The target is a homing endonuclease LAGLIDADG domain-containing protein from Candidatus Pacearchaeota.

Target sequence: MKLKPSAKMKRRYLLIRGGKKDIENAILDYIGILGWANSSPYFVGQKGKEWILAVNRKELDRVKASFAVYPEKIEVIKVSGTLRGIK

Starting antibody Fv, numbered sequentially along each chain: VH: EVQLVQSGAEVKKPGESLKISCKGSGYDLDSVFIGWVRQMPGKGLEWMGDIYMEDLLITYSEKFKVQVTISADKSISTAYLQWSSLKASDTAMYYCARKRYEYIGGQLIYTVYWGQGTLVTVSS VL: DIVMTQTPLSLSVTPGQPASISCRSSQSLVNPYGKAYVHWYLQKPGQSPQLLIYKVSNRASGVPDRFSGSGSGTDFTLKISRVEAEDVGVYYCSQRLQGLQTFGQGTKVEIK

Backbone model:
Amino acid sequence: MKLKPSAKMKRRYLLIRGGKKDIENAILDYIGILGWANSSPYFVGQKGKEWILAVNRKELDRVKASFAVYPEKIEVIKVSGTLRGIK
Amino acid sequence: EVQLVQSGAEVKKPGESLKISCKGSGYDLDSVFIGWVRQMPGKGLEWMGDIYMEDLLITYSEKFKVQVTISADKSISTAYLQWSSLKASDTAMYYCARKRYEYIGGQLIYTVYWGQGTLVTVSS
Amino acid sequence: DIVMTQTPLSLSVTPGQPASISCRSSQSLVNPYGKAYVHWYLQKPGQSPQLLIYKVSNRASGVPDRFSGSGSGTDFTLKISRVEAEDVGVYYCSQRLQGLQTFGQGTKVEIK
């Protein structure tokens, strides 16, 4: 059996100013637990007061929309296809 | 039991400074906002701004952002509202409110606890 | 800023009768998935405000089931199925979006 070279999920990295729990709550309240699973959000780390969040590329727009309608401020500072581009 | 205790009533003259406080009894500051709300005599509620207690980030109402300063001391769970130079039009009741969102059981729950209010009277 | 407009501003109700308060936002608050962060508060005479309804239709802890909320888009409603003496006070709707909050003007509810 031969594994495909491109079988890995493609991700986008977001640099986000906002509370970690607010970011989680925004995604969960907007698209539910199944939408969470599909977007596969993962906190890679922090840069100062800002969080680095990795998400499924196909769900980027829904994740950003969840932040735009959330009652607390969640600001996407930067989006990159690579972790290096976020630093 | 969550409680917010505000500093006592103030009687001031125009031009004086003032700093009022709102002390929470809760020790978990995760996802907690402390907001300030003005109520002028006989009038409705006006949101002035919030401070996010985890990182002390402040969001002001556009109306109030040049009129007041919001701050906090995280170590004693206390938020502050401050004027550098009071005006007679600042006469009002000022409330603090502790706001929190929690995702539990597939639903986002919102809780709000209010302080007892601080009456500020500014008169010459 | 999002303006929240309440009607009526004053309401006089016979005990046991229903009451309805409308709140209209200056822009749509409902996202494509039907979520809106509109809340209702009651300020009883001489008291601090208290949360009644959060996220349009959810009763806060301890709030009697005679209180209900509904709405979508720009139009939101608080209903009291049978007004009781302890329900007197001023009712406020509010919204929160992107860290900003606004209140409606308030609706004073009195018993006839």

All structures and outcomes here are computational predictions, and none comes from an assay.

## Step 1: light-chain L97Y

Is light-chain L97Y predicted to harm or help the complex? Neither; it is roughly neutral, and the parent sequence stays. In CDR-L3, leucine rests against target V69, whereas tyrosine only grazes target P71. Other contacts shift both ways, so gains such as a salt bridge from light-chain K35 to target D29 may offset the losses.

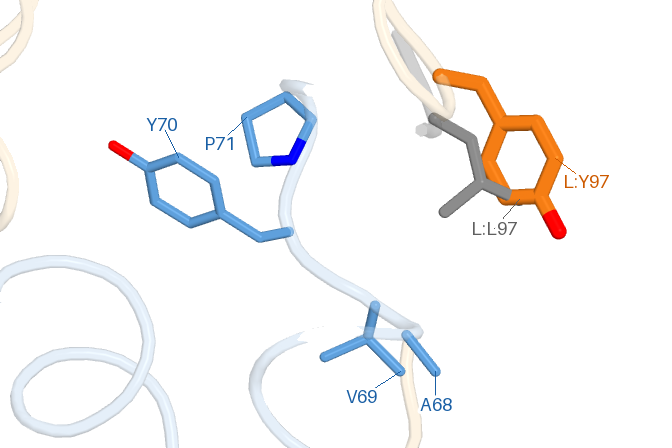
Light-chain L97Y, with the old side chain gray, the new one orange, and target A68, V69, Y70 and P71 blue. Here and below, any dashes link polar atoms that lie close in one sampled model; the text follows the consensus of the predictions, so the two can differ.

## Step 2: heavy-chain Y101Q

How does heavy-chain Y101Q affect the predicted favourability of binding? It is essentially unaffected, and the edit is dropped. This CDR-H3 tyrosine lies against target P71 and E72. Glutamine trades that packing for a hydrogen bond to E72, apparently an even exchange.

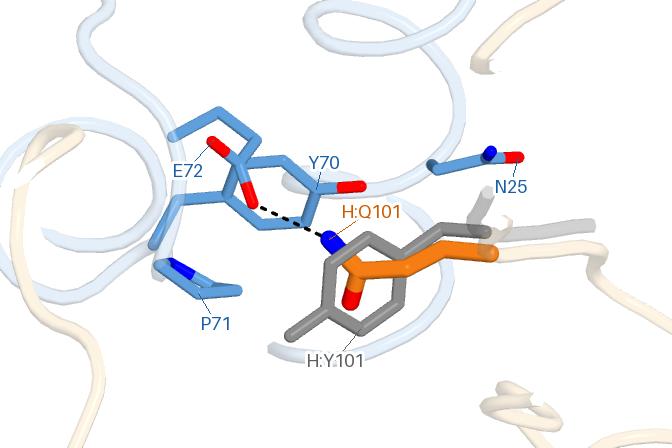
Heavy-chain Y101Q with target N25, Y70, P71 and E72.

## Step 3: heavy-chain F33V, light-chain Y37L

Will heavy-chain F33V/light-chain Y37L let the binder engage the target more strongly? No, far less strongly by prediction, so neither is kept. In the parent sequence, heavy-chain F33 touches target E72, while light-chain Y37 hydrogen-bonds to target D29 and packs against Y70 and P71. With both rings removed, the binder cannot be placed reliably, and this step alone cannot divide the blame.

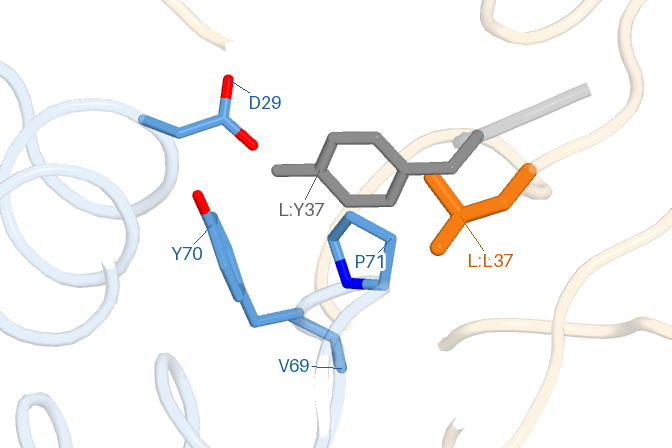
Light-chain Y37L with target D29, V69, Y70 and P71.

## Step 4: heavy-chain L108Y, light-chain G99V

Is heavy-chain L108Y/light-chain G99V harmful or helpful to the modelled complex? Very harmful, and both are discarded. The CDR-H3 leucine sits against target N25 and D29, and the CDR-L3 glycine makes a backbone hydrogen bond with target P71. Added bulk could crowd either site, but the variant's pose is too uncertain to tell.

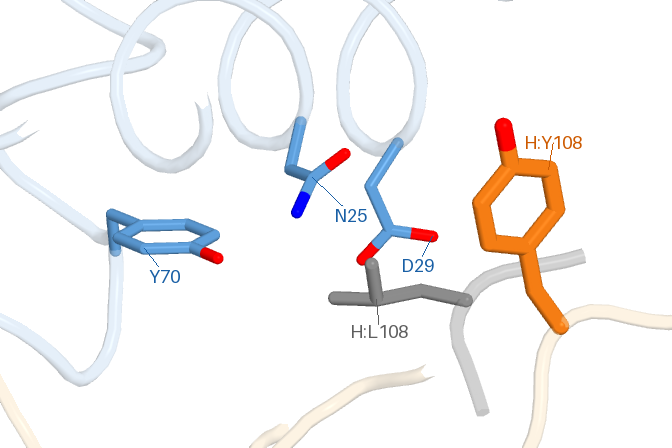
Heavy-chain L108Y, laid onto the parent sequence's pose, with target N25, D29 and Y70.

## Step 5: light-chain Y37L

What does light-chain Y37L alone do to the computed favourability of binding? It goes down sharply, and tyrosine stays. Again no dependable pose emerges, so this CDR-L1 edit is enough to account for a loss like that in step 3. Leucine cannot hydrogen-bond to target D29 and has no flat ring to lay against target Y70 and P71, which probably explains the damage.

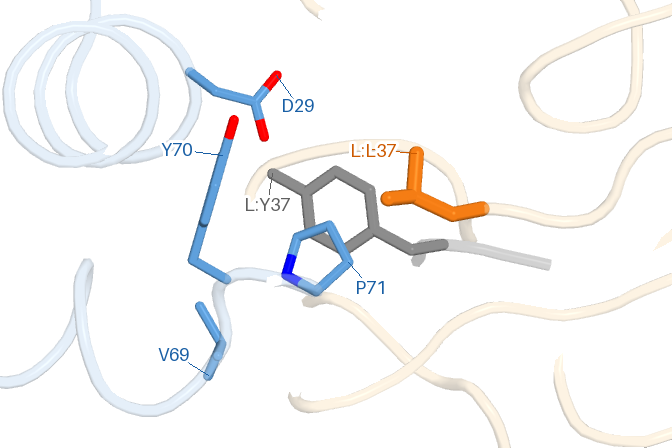
Light-chain Y37L with target D29, V69, Y70 and P71.

## Step 6: heavy-chain F33Y

Is heavy-chain F33Y expected to let the binder engage more strongly? Yes, more strongly, and it joins the parent sequence. The CDR-H1 ring still lies against target E72 and now also hydrogen-bonds to target D22. The added hydroxyl likely helps by reaching an acidic side chain at no cost in packing.

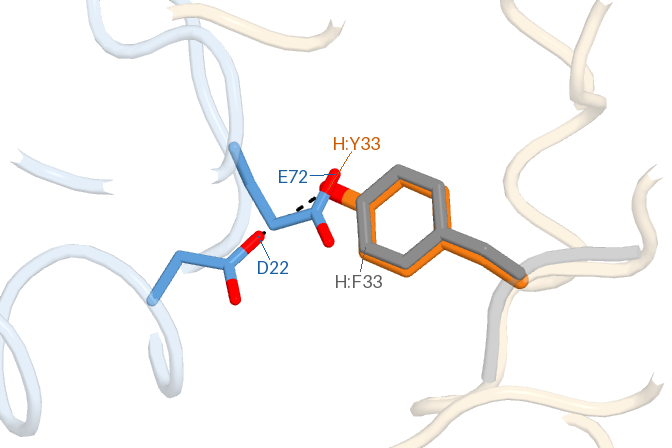
Heavy-chain F33Y with target D22 and E72.

## Step 7: heavy-chain Y52H/Y103L

Does heavy-chain Y52H/Y103L harm or help the predicted complex? Neither, so the pair is left out. In CDR-H2, histidine only brushes target G19, where tyrosine packs, while the new CDR-H3 leucine keeps the contact with target L28. Light-chain K35 also gains a salt bridge to target D29. A nonaromatic hydrophobic side chain seems adequate against L28, though opposing effects could be cancelling.

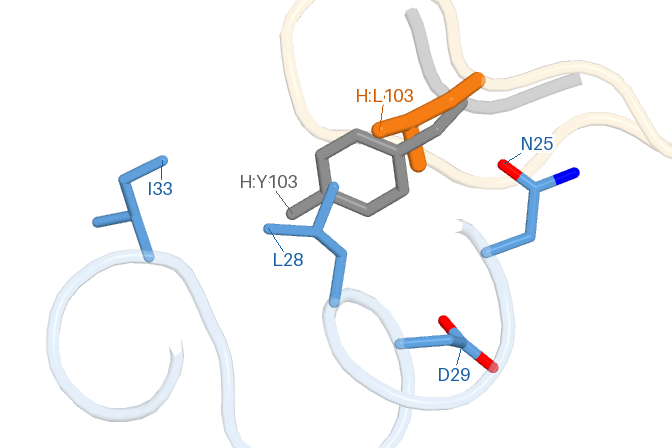
Heavy-chain Y103L with target N25, L28, D29 and I33.

## Step 8: light-chain N31D

How is the modelled favourability of binding affected by light-chain N31D? It hardly changes, and asparagine stays. Both similarly shaped side chains fit against target Y30 and V69 from CDR-L1, suggesting that shape matters more than charge here. New contacts elsewhere, including those between light-chain K35 and target D29, bring no evident benefit.

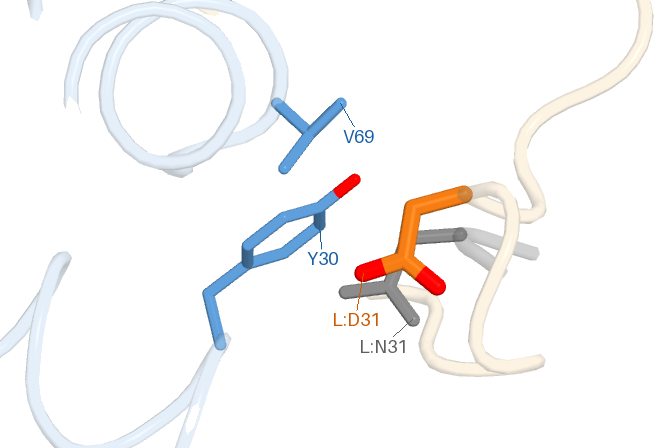
Light-chain N31D with target Y30 and V69.

## Step 9: heavy-chain S31N

Will heavy-chain S31N strengthen the binder's predicted hold on the target? Yes, and it is carried forward. Serine at this CDR-H1 position has no consistent contact, whereas the longer asparagine reaches target K21. Heavy-chain L108 also picks up target Y70, so the gain plausibly comes from a wider contact surface.

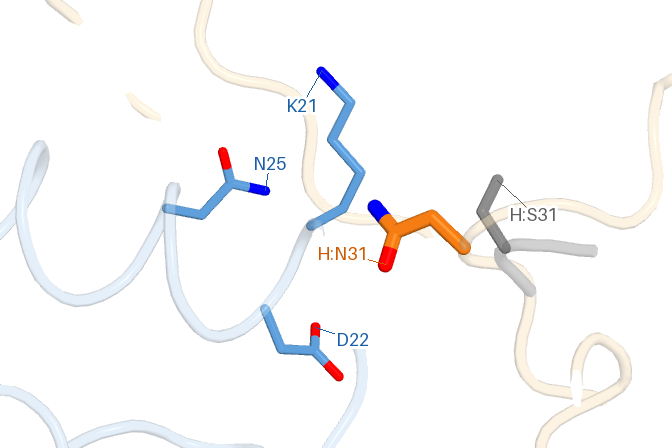
Heavy-chain S31N with target K21, D22 and N25.

## Step 10: heavy-chain Y103P, light-chain L97G

Is heavy-chain Y103P/light-chain L97G computed to be harmful or helpful? Severely harmful, and the parent sequence stands. Proline only skims target N25 and L28, giving up tyrosine's packing on L28, and glycine loses target V69 while scarcely reaching P71. Proline restricts a backbone and glycine loosens it, so either CDR3 loop may also lose its shape. The two effects cannot be separated here.

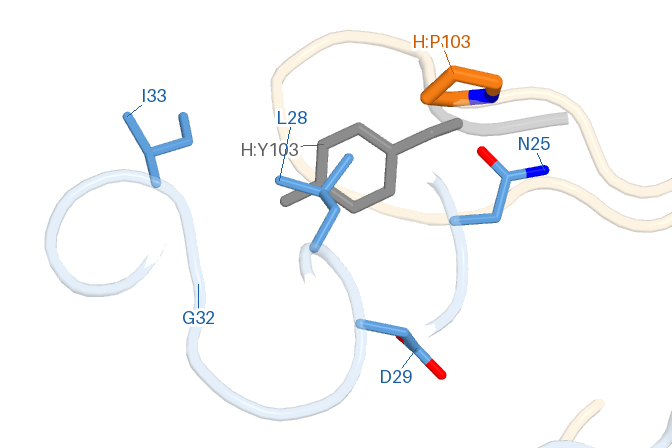
Heavy-chain Y103P with target N25, L28, D29, G32 and I33.

## Step 11: light-chain P32W/Y37V

What happens to the predicted favourability of binding with light-chain P32W/Y37V? It goes down, and neither edit is kept. Despite its size, tryptophan makes less contact with target Y30 than proline does. Valine retains target P71 but loses Y70 and the hydrogen bond to D29. That fits step 5, although tryptophan may share the blame, and the contacts do not explain why this pair suffers less than leucine alone.

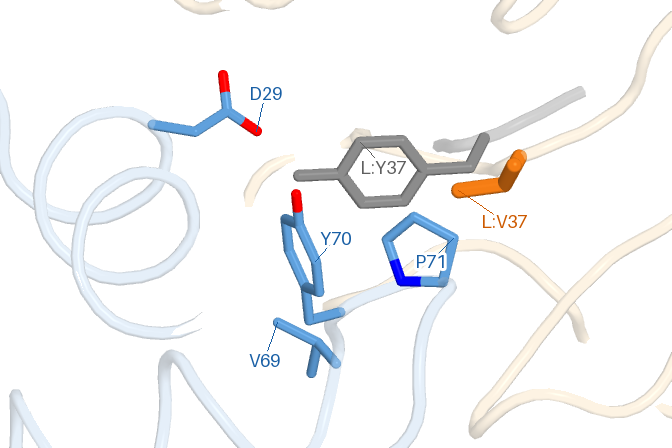
Light-chain Y37V with target D29, V69, Y70 and P71.

## Step 12: heavy-chain Y101R, light-chain R96K

Will heavy-chain Y101R/light-chain R96K let the binder engage more strongly? Yes, by prediction, and both enter the parent sequence. Heavy-chain Y101, which by now touches target P71 and has a backbone hydrogen bond to target N25, gives way to an arginine that packs against P71 and E72 and forms a salt bridge with E72. Light-chain K96 preserves its predecessor's P71 contact and E72 salt bridge, and adds packing against E72. A second positive partner for this glutamate is a plausible cause, but neither edit is tested alone.

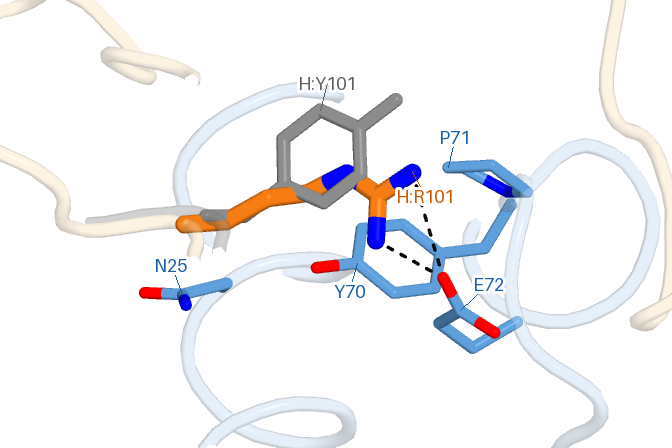
Heavy-chain Y101R with target N25, Y70, P71 and E72.

## Step 13: light-chain K96F/G99Q

Is light-chain K96F/G99Q harmful or helpful to the modelled complex? Very harmful, so both are rejected. Phenylalanine still meets target P71 but forfeits the salt bridge to E72. Glutamine keeps glycine's backbone bond to target P71 and adds contact with E72 and K73, yet neighbouring light-chain Q98 loses its backbone bonds to target Y70 and P71. Both the missing charge and a disturbed CDR-L3 may contribute.

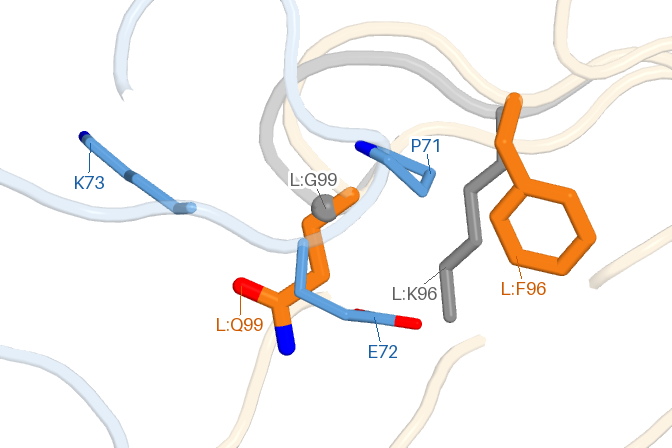
Light-chain K96F/G99Q with target P71, E72 and K73.

## Step 14: heavy-chain N31V

How does the computed favourability of binding respond to heavy-chain N31V? It is about the same, and asparagine remains. Valine rests against target K21 as asparagine does. Taken with step 9, this suggests that making the contact matters more than the side chain's polarity.

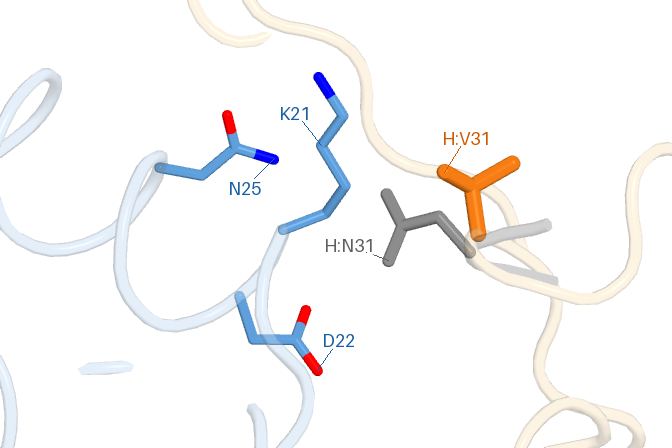
Heavy-chain N31V with target K21, D22 and N25.

## Step 15: light-chain Y37H

Is light-chain Y37H predicted to make the binder engage more strongly? No, about as strongly, so tyrosine is retained. Histidine keeps the hydrogen bond to target D29 and the packing against P71, though contact with target Y70 and the salt bridge from light-chain K35 to D29 are lost. Compared with leucine and valine, this points to a ring that can donate a hydrogen bond as the useful feature.

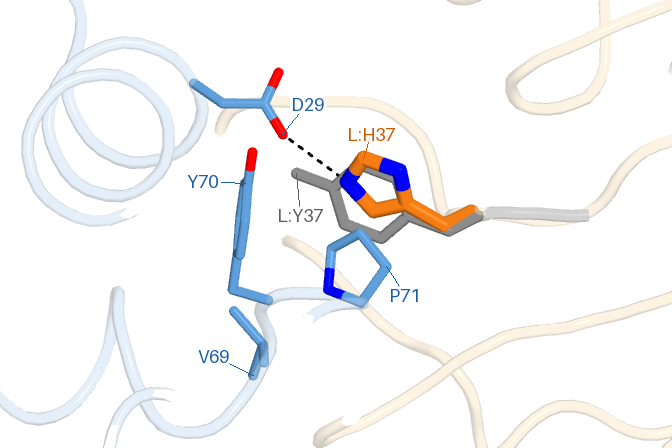
Light-chain Y37H with target D29, V69, Y70 and P71.

## Step 16: heavy-chain Y33A/D55E

Does heavy-chain Y33A/D55E harm or help the predicted complex? It harms it greatly, and both edits are dropped. Alanine gives up the hydrogen bond to target D22 and the packing against E72. In CDR-H2, aspartate's faint contact with target K49 is replaced by glutamate lying against target G19. Heavy-chain Y52 shifts to target E72 and heavy-chain R101 gains a salt bridge to target D22, without rescuing the design. The missing ring is the likelier cause, though it is not isolated.

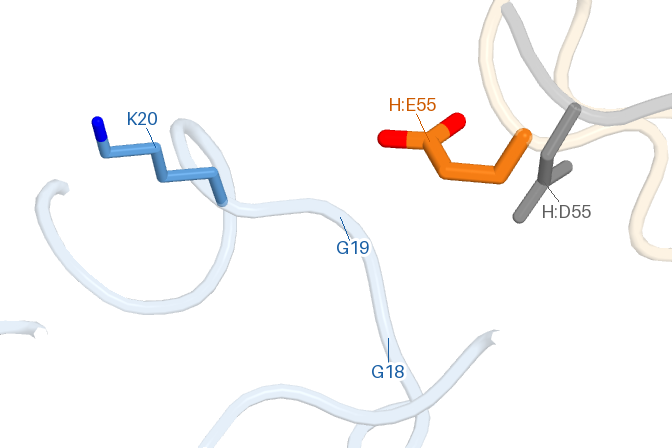
Heavy-chain D55E with target G18, G19 and K20.

## The resulting design

The best design carries heavy-chain S31N/F33Y/Y101R and light-chain R96K. It is predicted to bind far better than the start, with a confidently modelled interface.

Its sequence: VH: EVQLVQSGAEVKKPGESLKISCKGSGYDLDNVYIGWVRQMPGKGLEWMGDIYMEDLLITYSEKFKVQVTISADKSISTAYLQWSSLKASDTAMYYCARKRREYIGGQLIYTVYWGQGTLVTVSS VL: DIVMTQTPLSLSVTPGQPASISCRSSQSLVNPYGKAYVHWYLQKPGQSPQLLIYKVSNRASGVPDRFSGSGSGTDFTLKISRVEAEDVGVYYCSQKLQGLQTFGQGTKVEIK

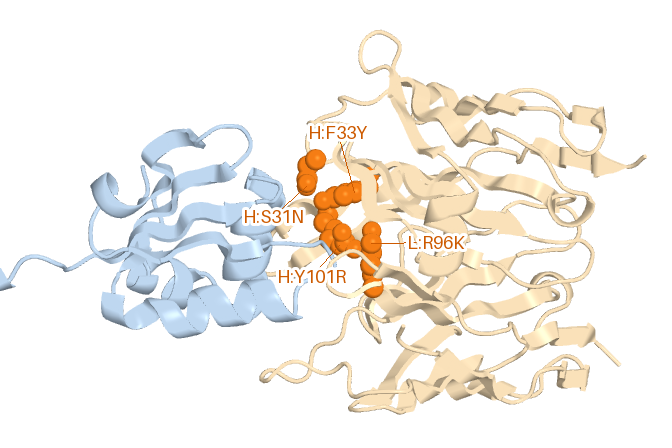
The whole final complex, with the target pale blue, the binder pale orange, and side chains that differ from the start as orange spheres.

What does this target want from a binder? The predictions favour hydrogen-bond donors and positive charges facing its acidic residues, supported by packing around its P71. Target E72 is best served by heavy-chain R101 and light-chain K96 together, and target D22 by tyrosine at heavy-chain 33. Target D29 suits a hydrogen-bonding ring, tyrosine or histidine, at light-chain 37, with light-chain K55 supplying a salt bridge.

Around these, the predictions favour asparagine or valine at heavy-chain 31 to reach target K21, a hydrophobic side chain such as tyrosine or leucine at heavy-chain 103 against target L28, and undisturbed backbone pairing of light-chain Q98 and G99 with the target's Y70 and P71 loop segment.

The clearest thing to avoid is an aliphatic side chain at light-chain 37. Shrinking heavy-chain 33, removing the charge at light-chain 96, enlarging light-chain G99, and putting proline at heavy-chain 103 or glycine at light-chain 97 also look risky, though that evidence comes only from paired edits.